Interviewer: A phenylalanine sits among leucines on the helices of our target, a Spy/CpxP family refolding chaperone from Bradyrhizobium.

The target sequence is: MLHPAGKQKEALDRLGEATAKGVEGLQAACPNDVPLTPVGRLEAMQHRLEAMLQAAKLVEPALDEFYATLSSEQKARFNTLQQRAGS

The starting binder, a nanobody, is: EVQLVESGGGLVQPGGSLRLSCAASGRTFSIFSSGWFRQAPGQEREFVALIVPLIGFTDYSDSAKGRFTISRDNAKNTVYLQMNSLKPEDTGVYFCAASLLDNVKKRYWGQGTQVTVSS

The predicted pose of the binder on its target:
Amino acid sequence: MLHPAGKQKEALDRLGEATAKGVEGLQAACPNDVPLTPVGRLEAMQHRLEAMLQAAKLVEPALDEFYATLSSEQKARFNTLQQRAGS
Amino acid sequence: EVQLVESGGGLVQPGGSLRLSCAASGRTFSIFSSGWFRQAPGQEREFVALIVPLIGFTDYSDSAKGRFTISRDNAKNTVYLQMNSLKPEDTGVYFCAASLLDNVKKRYWGQGTQVTVSS
């Protein structure tokens, strides 16, 4: 059972903070101007992909920490939902 | 800032059903988590259900499991609590809560909606 108090709430809060930082990085990597050349567009895509990787690196350890606070029943339910979403 | 307004409470017989709604306005694109809590007179507010849409996580208190379902309609910015097989001990004021990405430690609350389960 998740009671959002104590350790579980702290881990969920840190996951939210990591998510916020990742979103900020993604937004900063999305330029307002469209590059004029094909090479410029490829470089802009590379920059966004790098920001996506950095966001994943920020979120992954926070998600691992939150997952570690879950009971076996909570983990089983969470894992089932992720299997259906992933392929 | 976000504002939460609950609705759908009322008087229902044991074994009955109610669907609570929590309409959110304001900066709803910043909502990280949403949930329901309840409070009976003379008791502390207790957790009922949580949804964290981004990661596809839901959870329930032991008393809610198997009877209640939390869900969210992103298009309407509304969180629902479907309550089935209601019991007198489910009586109380039900509060919607949310946390924003701006400050996930701050919890926003609605005004509450009364649920009464009685013959």

How do they meet?

Designer: Numbering sequentially along each chain, without an antibody scheme, that phenylalanine is target Phe78. The binder's CDR2 loop covers it, while CDR1 and CDR3 lie along the target helix spanning Leu12 to Ala20. The structures and binding effects here, however plausible, are predictions rather than measurements.

Interviewer: With D59P+L101G, does the binder become less sticky toward the target?

Designer: Yes, far less, by prediction. Binder Asp59 hydrogen-bonds to target Gln74 and forms a salt bridge with Arg77, while binder Leu101 rests on target Thr19 and Ala20. Proline lacks the charge and glycine the bulk, so either could be responsible. The mutant has no reliable pose.

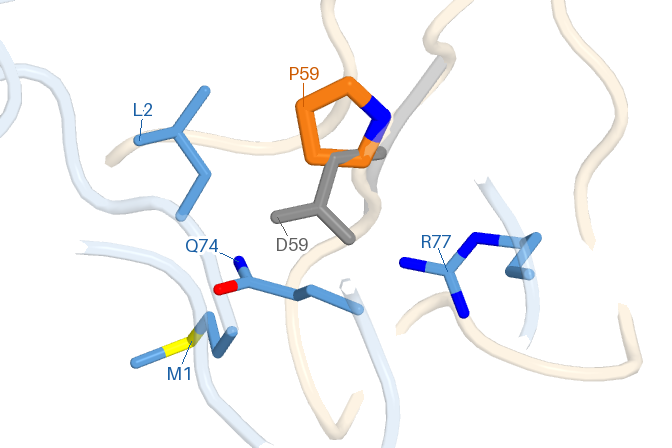
D59P laid onto the earlier pose, with the old side chain gray, the new one orange, and target residues including Gln74 and Arg77 blue. In every panel, a dashed line is a polar contact in that particular model; some don't hold up in repeat predictions, and the text doesn't count them.

Interviewer: Does D59W strengthen or weaken the complex?

Designer: It is predicted to weaken it. The binder's placement becomes uncertain, but tryptophan cannot replace the salt bridge to target Arg77, which suggests the acid matters.

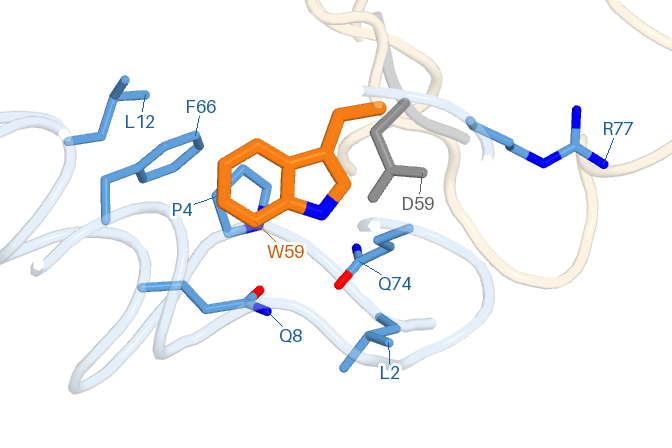
D59W near target Phe66, Gln74 and Arg77.

Interviewer: What does I55M+F57M do to affinity?

Designer: It sharply lowers predicted affinity. Both original CDR2 residues touch target Phe66 and Phe78, and binder Phe57 also reaches target Leu70. Flexible methionines may fill this hydrophobic patch poorly, though no dependable structure emerges.

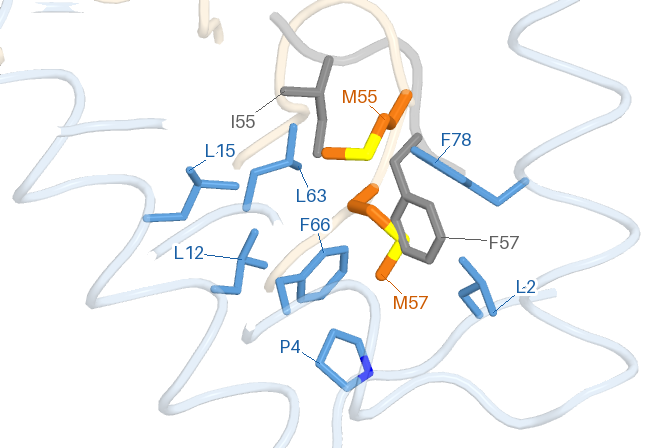
I55M+F57M near target Leu63, Phe66 and Phe78.

Interviewer: Does F57L alone enhance binding?

Designer: No, computed binding falls steeply, leaving the pose unresolved. Leucine is still hydrophobic, so the target's aromatic patch probably needs the size and flat face of a ring.

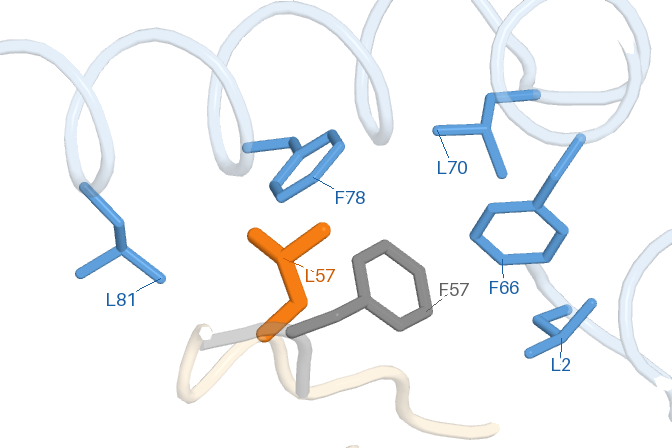
F57L laid onto the earlier pose, beside target Phe66, Leu70 and Phe78.

Interviewer: Does S33K+R107Y show enhanced affinity over the start?

Designer: Yes, predicted affinity is enhanced. In CDR1, Ser33 has no stable partner, whereas lysine pairs with target Asp13 and touches Leu2. In CDR3, tyrosine replaces an arginine uncomfortably near target Lys9 and also meets target Leu2. Added attraction and relieved repulsion could both help. This becomes the working design.

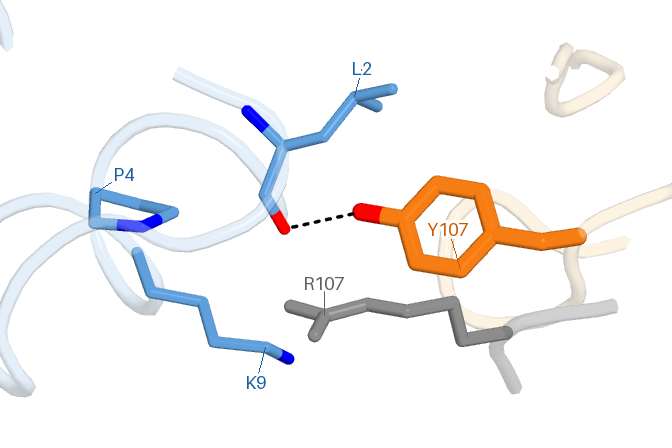
R107Y near target Leu2, Pro4 and Lys9.

Interviewer: Does the F57Y+Y107W mutant hold on more tightly?

Designer: Seemingly not; its modelled grip stays similar. Binder Tyr57 keeps the contacts with target Phe66, Leu70 and Phe78, and binder Trp107 still meets target Leu2. Swapping rings appears tolerated, although opposing effects could cancel. The working design stays as it is.

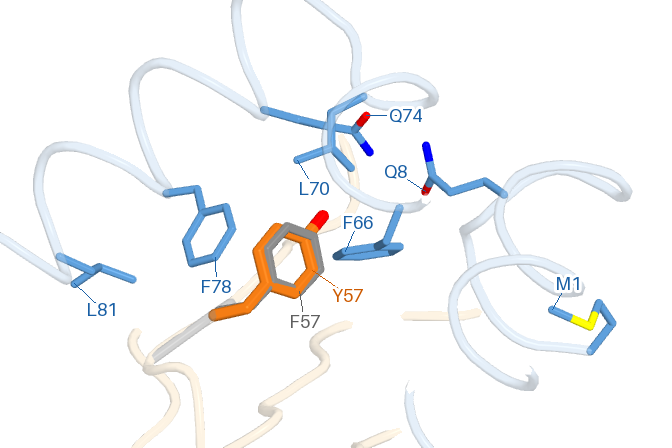
F57Y among target Phe66, Leu70 and Phe78.

Interviewer: With K33T+I55E, does the binder become less sticky?

Designer: Yes, it is predicted to be much less sticky. Threonine cannot keep lysine's salt bridge to target Asp13, and glutamate brings a charge where binder Ile55 lies against target Leu63, Phe66 and Phe78. Both look costly, but there is no trustworthy pose to check.

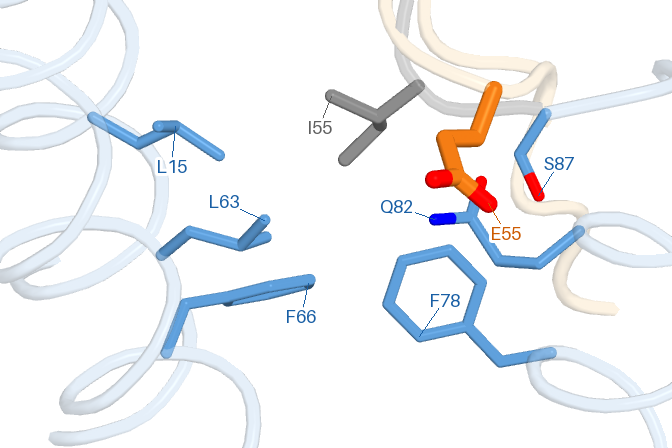
I55E laid onto the earlier pose, near target Leu63, Phe66 and Phe78.

Interviewer: Does I55L strengthen or weaken the complex?

Designer: It weakens the modelled complex. Leucine keeps target Phe78 but trades Leu63 and Phe66 for Leu15. Binder Phe32 also loses target Leu15, and binder Tyr60 loses target Arg77, so shape seems to matter even at equal size.

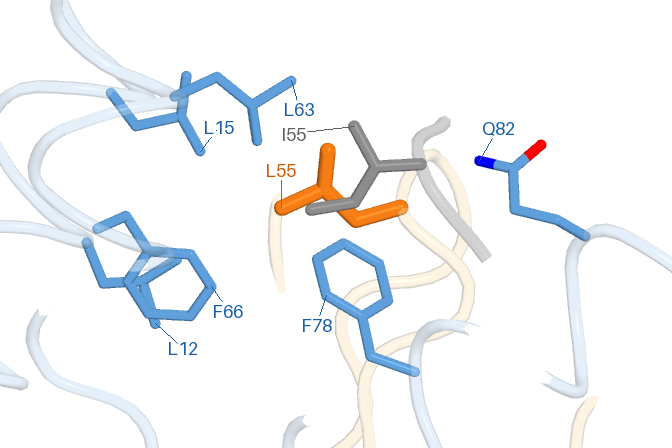
I55L near target Leu15, Leu63, Phe66 and Phe78.

Interviewer: What does F29S+Y107W do to affinity?

Designer: It raises predicted affinity, and both mutations join the working design. The contacts don't explain why: CDR1 position 29 has no lasting partner before or after, and binder Trp107 no longer holds tyrosine's contact with target Leu2. Neither mutation can take the credit alone.

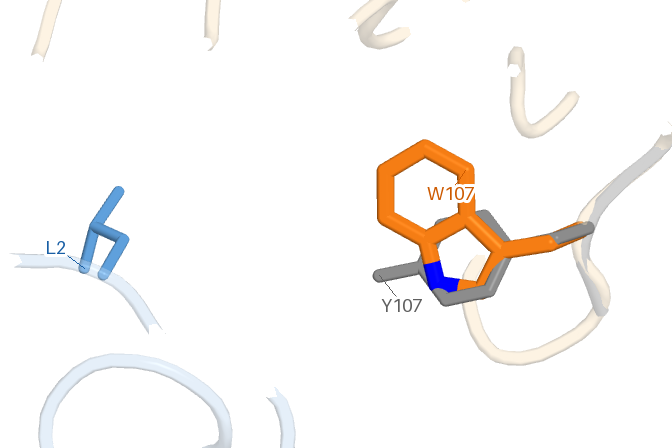
Y107W with target Leu2.

Interviewer: Does G56A+T58D enhance binding?

Designer: No, it reduces computed binding. Binder Gly56 only grazes target Phe78, while alanine reaches target Leu81 and Gln82. Binder Asp58 keeps threonine's backbone hydrogen bond to target Arg77 and adds a salt bridge, though framework Lys65 stops resting against target Glu73. The new contacts may not repay that loss or the cost of stiffening CDR2.

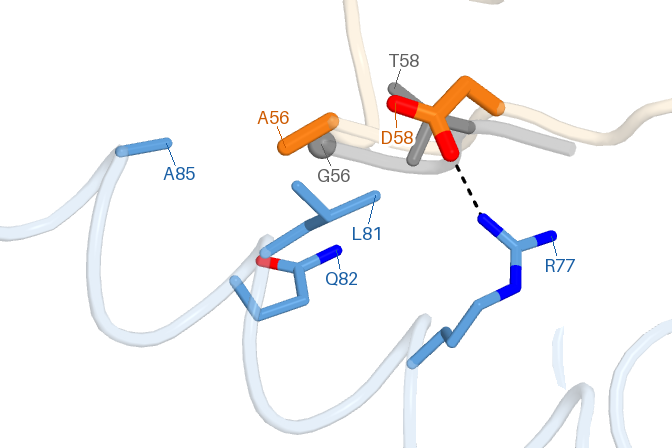
G56A+T58D near target Arg77, Leu81 and Gln82.

Interviewer: Does I55Y show enhanced affinity over the working design?

Designer: Yes, enhanced, by prediction. Tyrosine gives up target Leu63 and Phe66, keeps Phe78, and reaches Leu15 and Val59, with a hydrogen bond to Thr19. A ring with a polar tip plausibly suits a hydrophobic patch with a threonine at its rim. The mutation is carried forward.

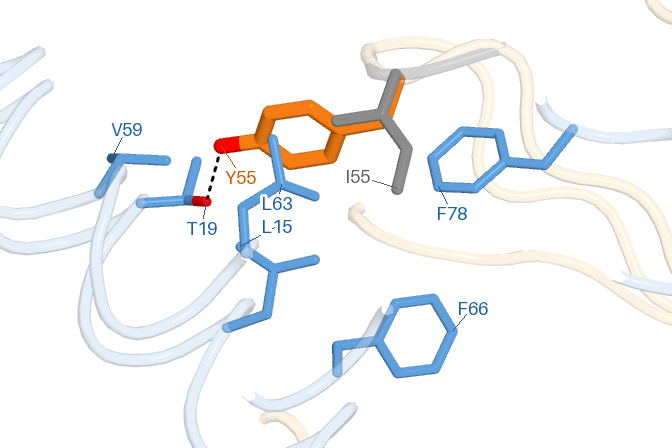
I55Y among target Leu15, Thr19, Val59 and Phe78.

Interviewer: Does the Y55E mutant hold on more tightly?

Designer: Seemingly not; its predicted grip loosens greatly. Glutamate still touches target Leu15 and Phe78 but loses Val59 and the bond to Thr19. The binder shifts, and its Asp59 salt bridge and Tyr60 contact with target Arg77 both go. A charge in these oily surroundings apparently unsettles the wider interface.

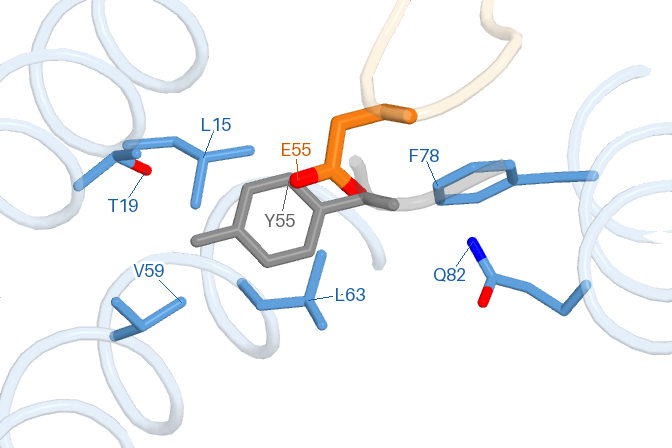
Y55E near target Leu15, Thr19, Val59 and Phe78.

Interviewer: With F32L+G56Y, does the binder become less sticky?

Designer: Yes, far less in the model. Binder Phe32 spans target Leu12, Leu15 and Gly16, whereas leucine reaches only Gly16. Binder Tyr56 picks up target Leu81 and Ala85. A ring probably covers the flat spot at the target's glycine better, but losing the binder's own glycine may hurt too.

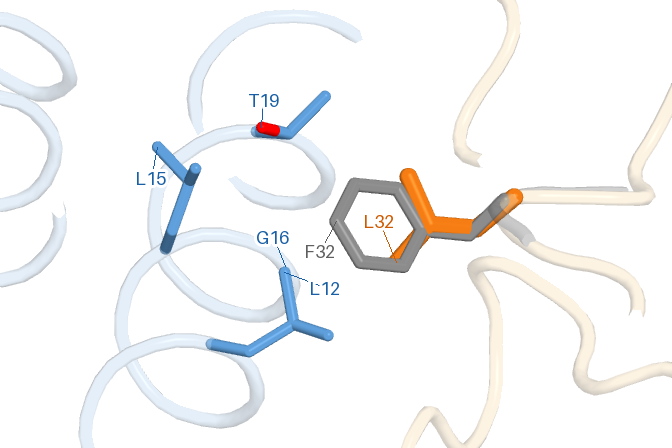
F32L beside target Leu12, Leu15 and Gly16.

Interviewer: Does Y55R+K105R strengthen or weaken the complex?

Designer: It is predicted to weaken it severely. In CDR3, Lys105 simply touches target Asp13, while arginine forms salt bridges with target Glu10, Asp13 and Glu17. But binder Arg55 loses tyrosine's seat and only brushes target Phe78, Thr80 and Leu81. The binder moves, costing its Phe32 contact with Leu15, its Phe57 contact with Phe78 and its Asp59 bridge to Arg77. Extra charge pairs seem unable to compensate.

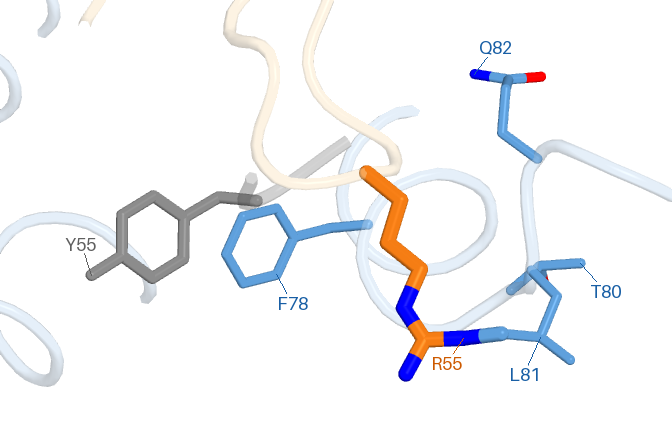
Y55R with the old binder laid onto the new pose, near target Phe78, Thr80 and Leu81.

Interviewer: What does F32N+F57I do to affinity?

Designer: It lowers computed affinity drastically. Binder Asn32 loses target Leu12 and Leu15 and hardly reaches Gly16, while binder Ile57 loses target Leu70. Despite some new contacts elsewhere, binder Tyr55 leaves target Phe78 and the bridge to target Arg77 breaks. Removing either ring could contribute.

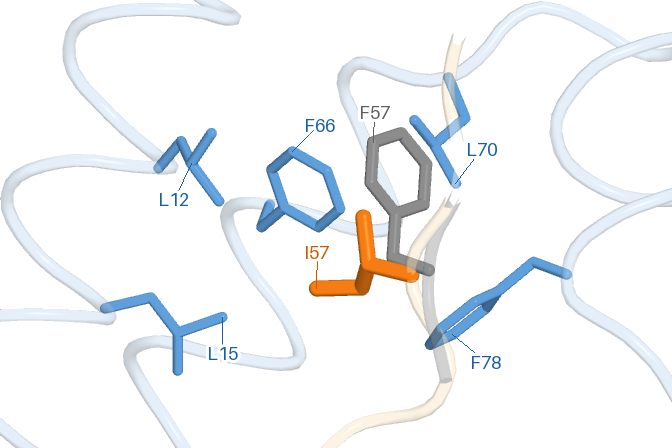
F57I near target Phe66, Leu70 and Phe78.

Interviewer: Does T58Q+D59Y enhance binding?

Designer: No, predicted binding is greatly reduced. Binder Gln58 trades threonine's faint contact with target Arg77 for Leu81. Binder Tyr59 leans on target Gln74 but has neither aspartate's hydrogen bond nor its salt bridge. That again points toward the acid, although glutamine may share the blame.

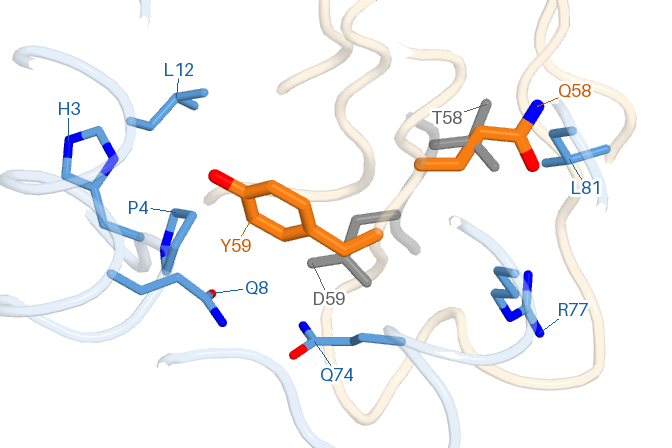
T58Q+D59Y near target Gln74, Arg77 and Leu81.

Interviewer: Does D59E+K105G show enhanced affinity over the working design?

Designer: No, expected affinity is diminished. Glutamate preserves the links to target Gln74 and Arg77, while glycine abandons lysine's contact with target Asp13. The cost could come from that loss, a floppier CDR3 or the longer acid.

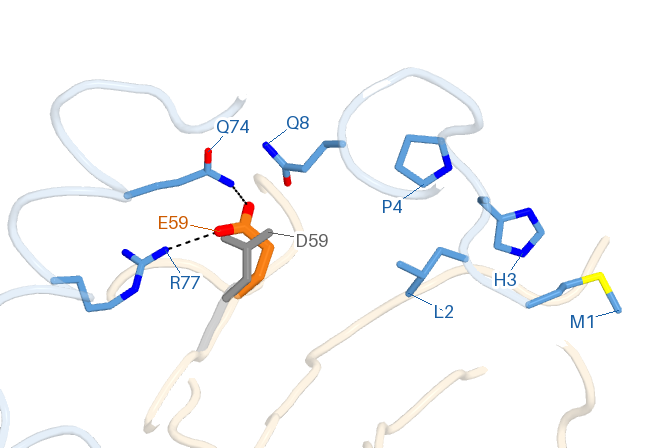
D59E beside target Gln74 and Arg77.

Interviewer: Which design comes out best overall?

Designer: The one carrying F29S+S33K+I55Y+R107W. It is predicted to bind far better than the start, with a confidently modelled interface.

Its sequence is: EVQLVESGGGLVQPGGSLRLSCAASGRTSSIFKSGWFRQAPGQEREFVALIVPLYGFTDYSDSAKGRFTISRDNAKNTVYLQMNSLKPEDTGVYFCAASLLDNVKKWYWGQGTQVTVSS

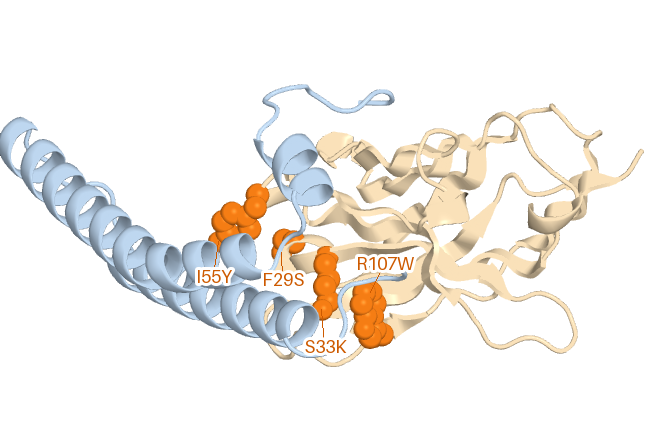
The final complex, with the target pale blue, the binder pale orange and the side chains that differ from the start as orange spheres.

Interviewer: So what does this target want from a binder?

Designer: The predictions favor three aromatic binder residues: Phe32 over target Leu12, Leu15 and Gly16; Tyr55 against target Leu15, Val59 and Phe78, bonded to Thr19; and Phe57, or perhaps tyrosine, on target Phe66, Leu70 and Phe78. Around them they favor complementary charges, with binder Asp59 facing target Arg77 and Gln74, binder Lys33 facing Asp13, and binder Lys65 facing Glu73. The best design also keeps its Gly56, Leu101 and Lys105, though the evidence for those, as for Phe32 and Lys33, comes from paired mutations. The predictions disfavor a charge at binder position 55, a nonaromatic side chain at 57, losing the acid at 59, and new contacts at the edge gained at the expense of the hydrophobic center.